# Side-chain swaps in a minibinder against a Bacillota HTH domain-containing protein

Target, an HTH domain-containing protein from Bacillota: MLVKSDSEKEKKIVEDIITNDEQLKQQHELFVAEMAFKQEMINARKTLSLTQKDVSRLSGLSQQAVSRIENGASGTISTVIKYLNSLGYTLSIKKNC

Starting binder: MSLYEQKREAYRRLKRLSKAQKRAKREGGSEAARKEAARLKGMILLTLRMLEIVKFEIKQEEEDEEEQ

Here is the predicted structure of the unmutated complex.
């Protein structure tokens, strides 16, 4: 059996849960957004063929701090900015419409 | 236990917890029922977070395999 992504039944389980509880929905959506952002940081690093150690050297962050940012631990906004600047990115705000 | 098995287990747990929470809410009115519903909500949140971590790790492994 080919497994590509979550089934429609599995997606509906989560949808049913969060649709009926606004606090749970907000906490879930925040966590999903955090994980997506971390994925984008990892993708940017790998696109440049850089290791976590390379980012540590370029950013001045410890290698442990780089790993924590990428693997789900919370970090300060300052730490995220240092990470992104080491890759040549800046952090900015855009409106969704 | 593989990441895919962990993902399936997380979905099964969410389904069980959601059913239990709905039952506790229907039986609600007592302090005990309200405490159980709140406890189940906390367990649901933690399970949702575990699910997202597992999905993130699956995606990372799939991308690492593509690079090799």
């Amino acid at each position: 059996m080919l497994v590509k992504s979550d089934s429609e039944k599995e997606k509906k389980i989560v949808e049913d849960i969060i649709t009926n509880d606004e606090q749970l929905k907000q906490q879930h959506e925040l966590f999903v957004a955090e994980m997506a952002f971390k994925q984008e940081m990892i993708n940017a690093r790998k696109t440049l063929s850089l290791t976590q150690k390379d980012v540590s050297r370029l950013s001045g962050l410890s290698q442990q701090a780089v790993s924590r940012i990428e693997n789900g631990a919370s970090g300060t906004i300052s730490t995220v900015i240092k990470y992104l600047n080491s890759l040549g990115y800046t952090l900015s705000i855009k409106k969704n419409c | 236990m593989s990441l895919y098995e962990q993902k399936r287990e997380a979905y099964r747990r969410l389904k069980r917890l959601s059913k239990a929470q709905k039952r506790a809410k229907r039986e609600g009115g007592s302090e005990a029922a309200r405490k159980e519903a709140a406890r189940l909500k906390g367990m649901i949140l933690l399970t949702l977070r575990m699910l997202e971590i597992v999905k993130f790790e699956i995606k990372q492994e799939e991308e690492d395999e593509e690079e090799q």

All structures and binding outcomes here were computed rather than measured.

## K55->R/F56->Y/E63->R

The predicted binding outcome for K55->R/F56->Y/E63->R, against the starting design, was a wash. On the binder's second helix, R55 kept the salt bridge to target D6 and reached target M1 and V3. Y56 still met target M35 and Q39 but traded I42 for M1, while R63 lost the hydrogen bond to target Q39. Gains and losses may have cancelled, and the start remained the running best.

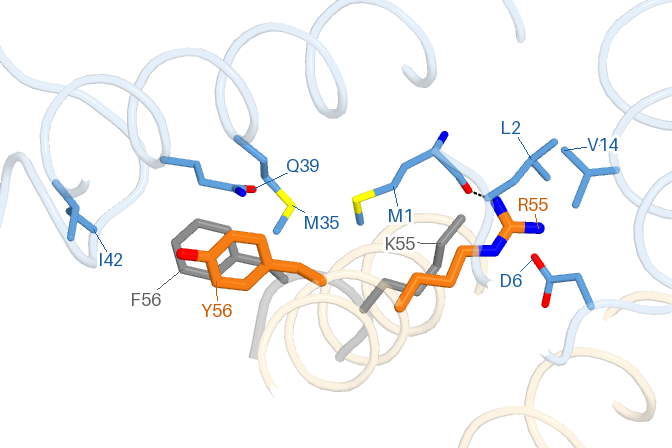
F56->Y and K55->R near target M1, D6, M35 and Q39, with old side chains gray, new ones orange and target residues blue. Only one of the repeated predictions is pictured each time, with dashes for its possible hydrogen bonds; a bond that most other predictions lack is treated as absent in the text.

## S18->W/E52->I/Q60->M

With S18->W/E52->I/Q60->M, the candidate matched the running best in predicted binding. W18, on the first helix, spread from target I17 to I13, D16 and N20. I52 retained target H28, F31 and V32 and added M35, while M60 gave up a hydrogen bond to target Q39. The broader hydrophobic coverage brought no net benefit and was not carried forward.

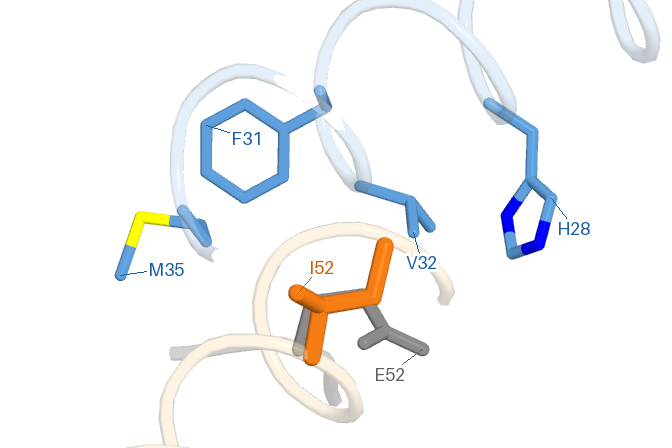
E52->I beside target H28, F31, V32 and M35.

## L14->F/L48->I/L51->I

The modelled interaction of the L14->F/L48->I/L51->I candidate was far weaker than that of the running best. Binder L14 had rested against target I17, L48 against V14, L24 and H28, and L51 had grazed V14. No reliable complex emerged, which suggested that this nonpolar patch required a particular shape as well as hydrophobicity.

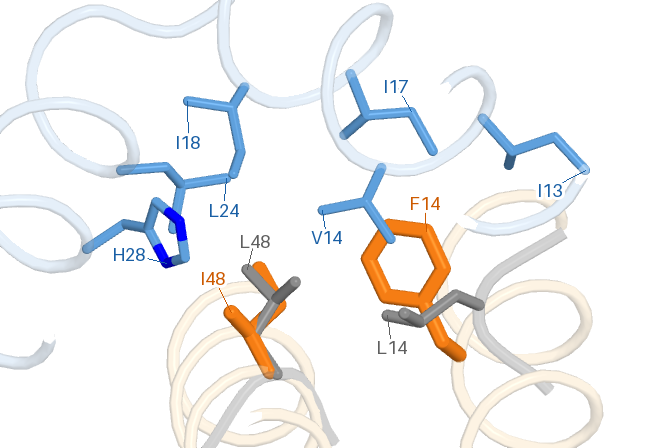
L48->I and L14->F near target V14, I17, L24 and H28.

## I44->R/F56->N/Q60->H

Introducing I44->R/F56->N/Q60->H sharply decreased predicted affinity. Binder I44 had covered target I17, F56 had lain across M35, Q39 and I42, and Q60 had hydrogen-bonded to Q39. The candidate could not be placed with confidence, plausibly because charged and polar groups replaced two hydrophobic contacts.

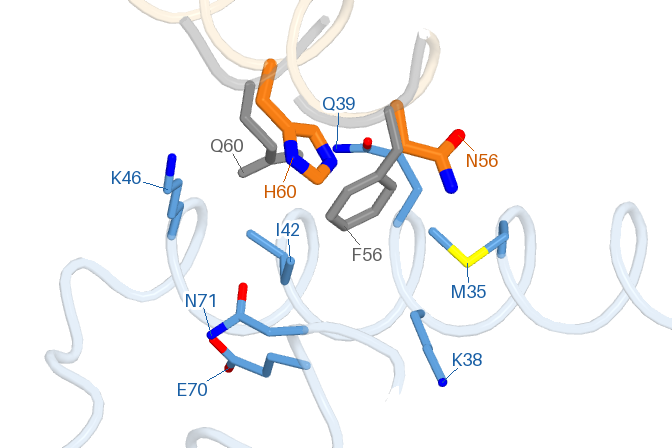
F56->N and Q60->H, laid onto the earlier design's pose, near target M35, Q39 and I42.

## Y11->H/L48->T

Y11->H/L48->T rendered the binder much less sticky in the prediction. Binder Y11 had hydrogen-bonded to target D6 and leaned on E10, while L48 had filled the space by target V14, L24 and H28. The smaller, more polar replacements probably covered these surfaces poorly, although the docking was too uncertain to tell.

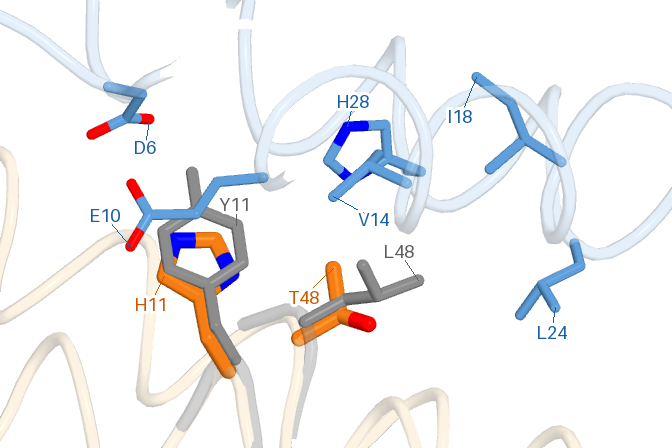
Y11->H and L48->T, laid onto the earlier design's pose, near target D6, E10, V14 and L24.

## I53->N/D64->A

For I53->N/D64->A, the computed outcome was a draw with the running best, which was retained. N53 left target F31, and A64 could not form the salt bridge to target K46. Binder L45 picked up F31 and E52 gained a hydrogen bond to target H28, perhaps compensating.

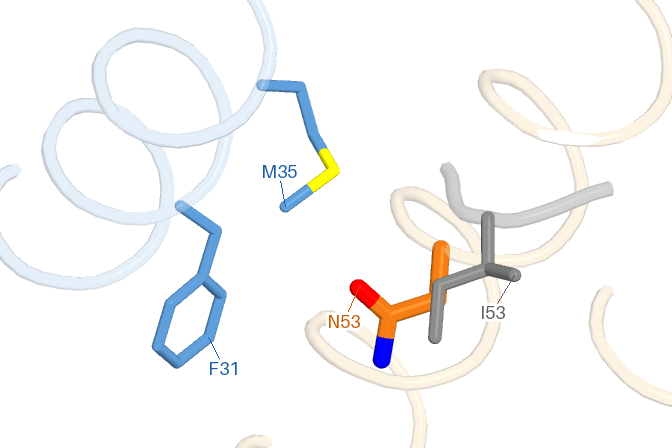
I53->N near target F31 and M35.

## L14->K/R49->K/E52->N

Against L14->K/R49->K/E52->N, the running best was predicted to be the better binder by far. Binder L14 had contacted target I17, R49 had lain against F31, and E52 had spanned H28, F31 and V32. No dependable pose was found. A charge beside target I17 and a shorter side chain at 52 were both plausible causes.

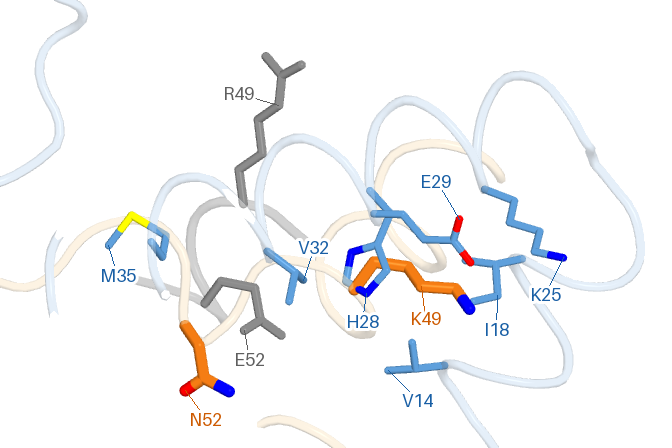
E52->N and R49->K, laid onto the earlier design's pose, near target H28, V32 and M35.

## Y11->I/K55->T

The Y11->I/K55->T candidate lost predicted strength against the running best. I11 still touched target E10 but had no hydroxyl to offer D6, and T55 lost its salt bridge to the same aspartate. Binder K7 also moved from target D6 to E10. Shorter side chains may have left this end of the interface undersupported.

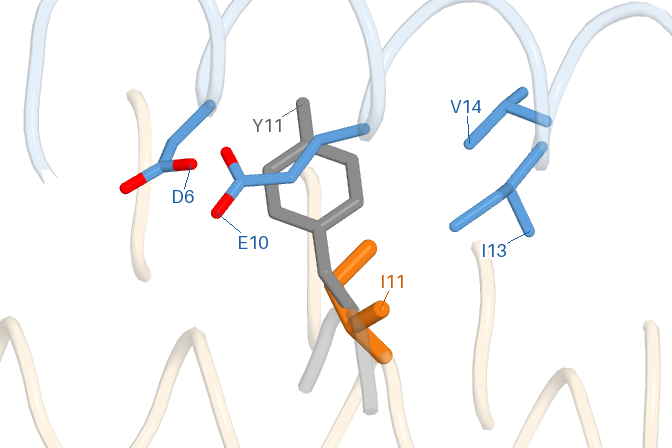
Y11->I near target D6, E10 and I13.

## E9->A/R26->A

Introducing E9->A/R26->A left predicted affinity essentially unchanged. Neither first-helix position made lasting contact with the target before or after, consistent with the lack of effect. The swaps were not kept.

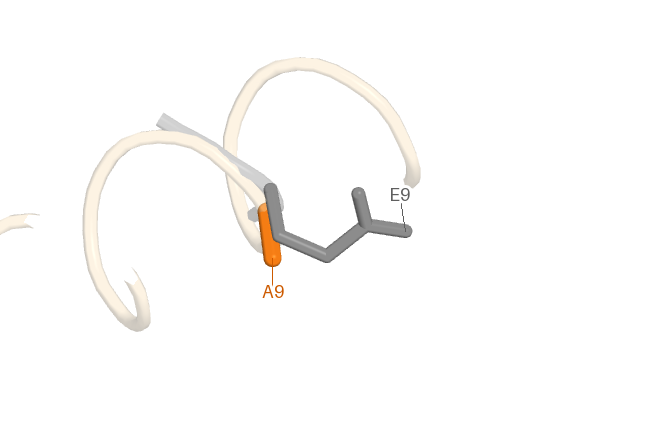
E9->A, with no target residue close enough to be drawn.

## L51->V/E57->Q/K59->R

L51->V/E57->Q/K59->R made the binder stickier in the model. On the second helix, R59 added a hydrogen bond to target Q39, which lysine had only rested against, while V51 and Q57 made no persistent contact. On the first helix, K7 and Y11 released target D6, K7 paired with E10, and Y11 and L14 gained I13. Arginine's longer reach may have helped, but no swap was isolated. This candidate became the running best.

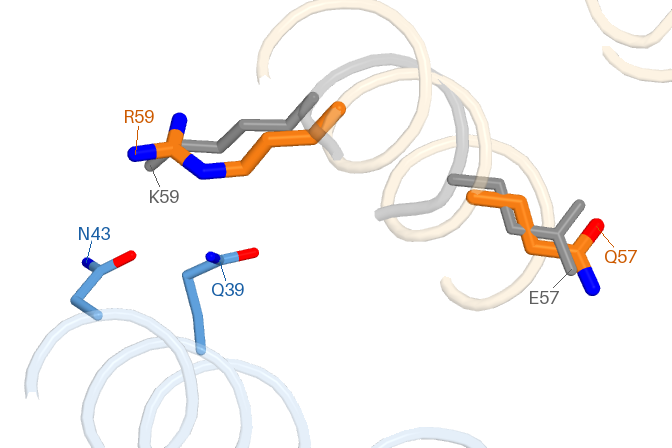
K59->R and E57->Q near target Q39 and N43.

## L48->M/E52->Q

The predicted outcome for L48->M/E52->Q, relative to the new running best, was a loss. M48 kept target H28 but lost V14, whereas Q52 preserved glutamate's contacts with target H28, F31 and V32. Poorer hydrophobic filling at 48 was a possible cause, though the removed charge at 52 could also have mattered.

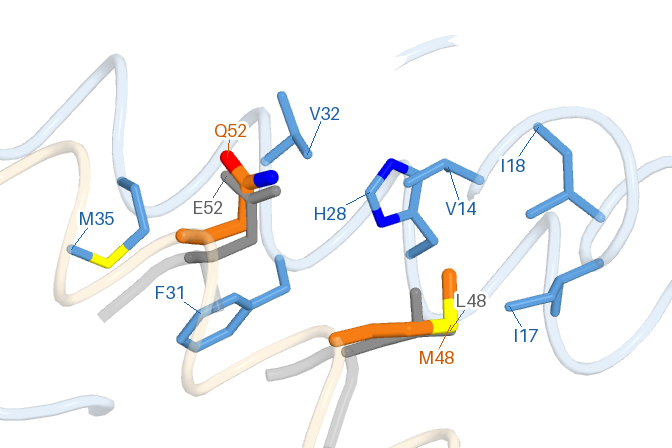
E52->Q and L48->M near target V14, H28, F31 and V32.

## L48->Q/Q60->E/E67->K

With L48->Q/Q60->E/E67->K, the candidate fell far behind the running best in predicted binding. Q48 only brushed the patch where leucine had met target V14 and H28, and binder L45 lost target L24. E60 kept the hydrogen bond to target Q39 and formed a salt bridge to K46, as K67 lost one. The new bridge apparently could not offset a polar amide in the hydrophobic patch.

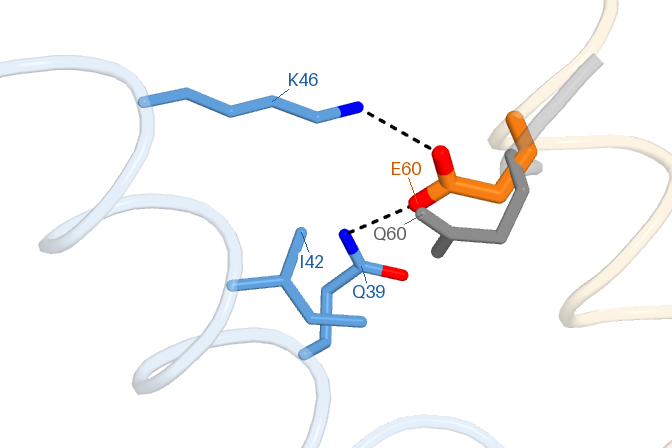
Q60->E near target Q39, I42 and K46.

## K15->E/I53->V

The K15->E/I53->V candidate kept the computed strength of the running best without displacing it. E15 settled against target I13, which lysine had only skimmed, and V53 still reached target F31. Both positions seemed tolerant.

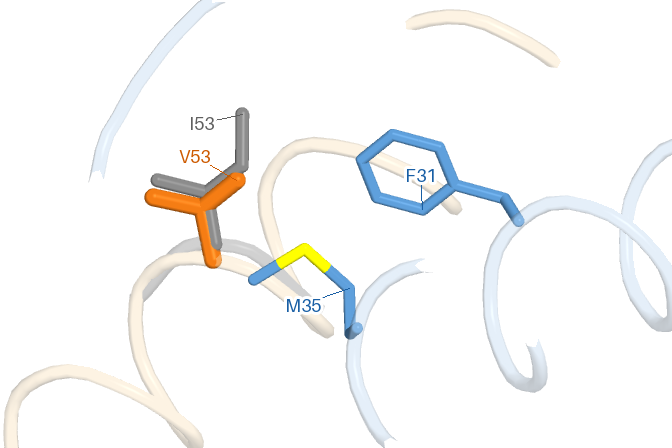
I53->V beside target F31 and M35.

## L14->Y/K41->L/F56->D

Introducing L14->Y/K41->L/F56->D greatly reduced predicted affinity, and no trustworthy complex was obtained. Binder L14 had fitted against target I13 and I17, K41 had formed a salt bridge to D21 and a hydrogen bond to Q23, and F56 had covered M35 and I42. Added bulk, lost polar bonds and an acid facing nonpolar residues could each have contributed.

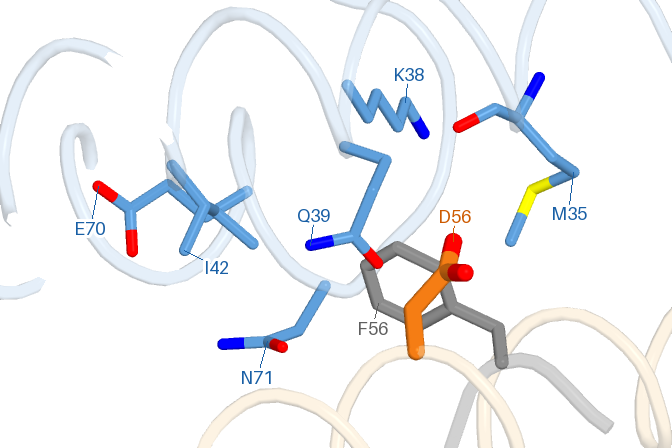
F56->D, laid onto the earlier design's pose, near target M35, Q39 and I42.

## K41->A/R49->N

K41->A/R49->N left the binder less sticky in the prediction. A41 lacked the reach and charge to bond with target D21 and Q23. N49 stayed against target F31 and hydrogen-bonded to H28 in place of Q27. Since position 49 remained engaged, the missing lysine seemed the likelier cause.

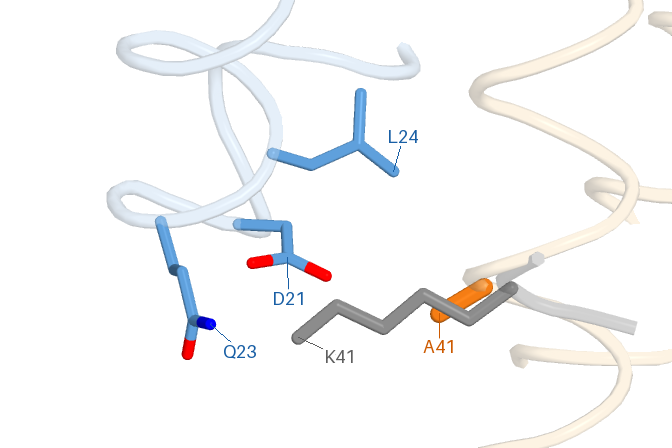
K41->A near target D21, Q23 and L24.

## L48->F/R59->K

The computed outcome for L48->F/R59->K was a loss. F48 touched more of the target, adding I17, I18, L24 and F31, but binder K41, I44 and E52 each lost a packing contact, as though the ring had wedged the surfaces apart. K59 also gave up the hydrogen bond to target Q39.

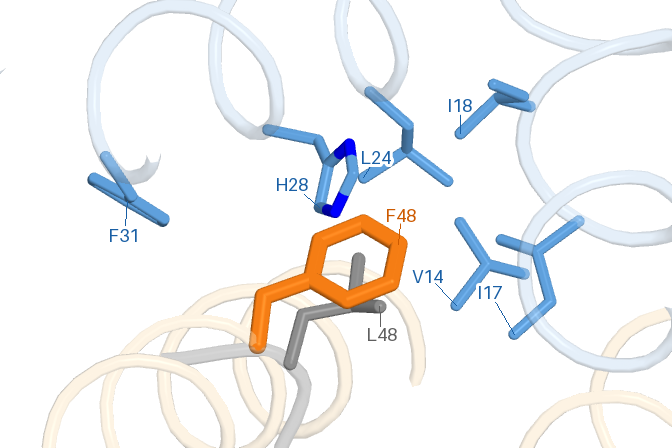
L48->F among target V14, I17, I18, L24, H28 and F31.

## L45->R/F56->D/E63->N

Compared with L45->R/F56->D/E63->N, the running best remained the better predicted binder. R45 kept target L24 but lost Q27, and D56 retained only target M35 from the ring's broad footprint. N63 lost its bonds to target Q39 and K46, and binder R59 also left Q39. The far end of the second helix appeared to have loosened.

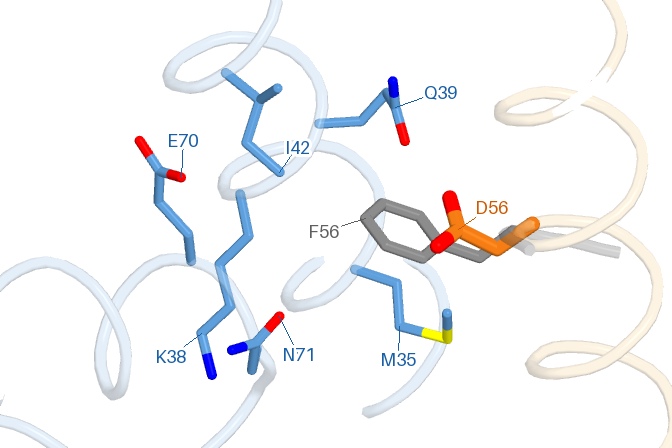
F56->D near target M35, Q39 and I42.

## K41->E/E52->R/Q60->E

The modelled interaction of the K41->E/E52->R/Q60->E candidate weakened greatly. E41 put a negative charge beside target D21, probably turning attraction into repulsion. R52 kept target H28, F31 and V32, and E60 gained a salt bridge to target K46, while binder R59 lost its hydrogen bond to target Q39.

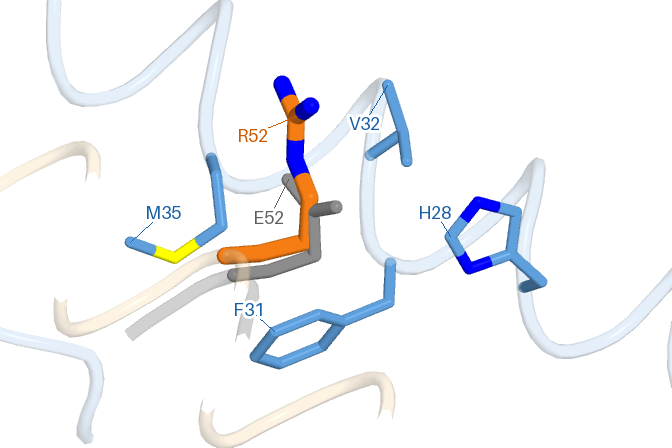
E52->R beside target H28, F31, V32 and M35.

## E63->M/E67->K

Introducing E63->M/E67->K increased predicted affinity, and both swaps were kept. Near the binder's C-terminus, both glutamates had formed salt bridges to target K46, and E63 had hydrogen-bonded to target Q39. M63 instead lay against K46, K67 scarcely reached it, and binder D64 supplied a salt bridge. Relief of crowding among acidic side chains may have helped, but the contacts did not clearly explain the gain.

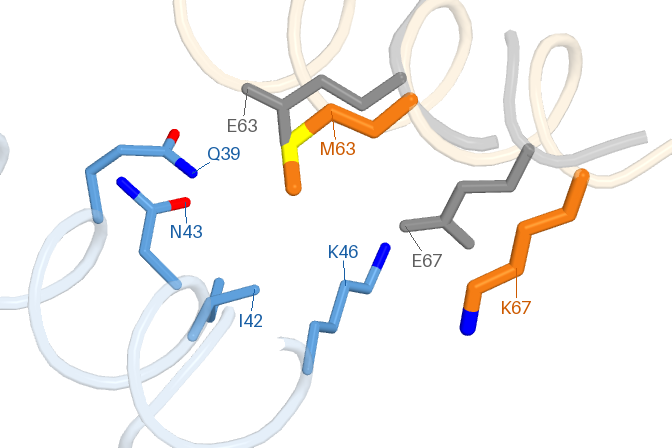
E63->M and E67->K near target Q39, N43 and K46.

## Final design

The best design overall carried L51->V/E57->Q/K59->R/E63->M/E67->K. It was predicted to bind better than the start, with a confidently modelled interface.

Final sequence: MSLYEQKREAYRRLKRLSKAQKRAKREGGSEAARKEAARLKGMILLTLRMVEIVKFQIRQEEMDEEKQ

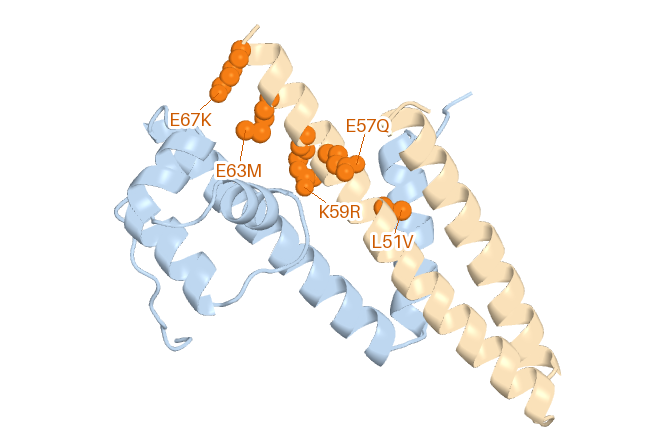
The final complex, with the target pale blue, the binder pale orange and side chains that differ from the start as orange spheres.

## What the target wants from a binder

The predictions favored an intact hydrophobic core, with binder L14, I44, L45 and L48 against target I13, V14, I17, L24 and H28. Every candidate that replaced L14 or L48 fared worse, even with nonpolar substitutes, although swaps were always made in combination. Position 56 suited an aromatic ring beside target M35 and Q39, and position 11 did best as tyrosine. Position 52, facing target H28, F31 and V32, accepted glutamate or isoleucine.

Around that core, the predictions favored binder K41 opposite target D21 and Q23, R59 and Q60 hydrogen-bonding to Q39, and M63 with D64 at K46. Binder positions 9, 15, 26 and 53 appeared permissive. They disfavored polar or bulky replacements in the core, small polar residues at 56 and, in particular, an acid at 41. Additional contacts or salt bridges did not by themselves improve predicted binding.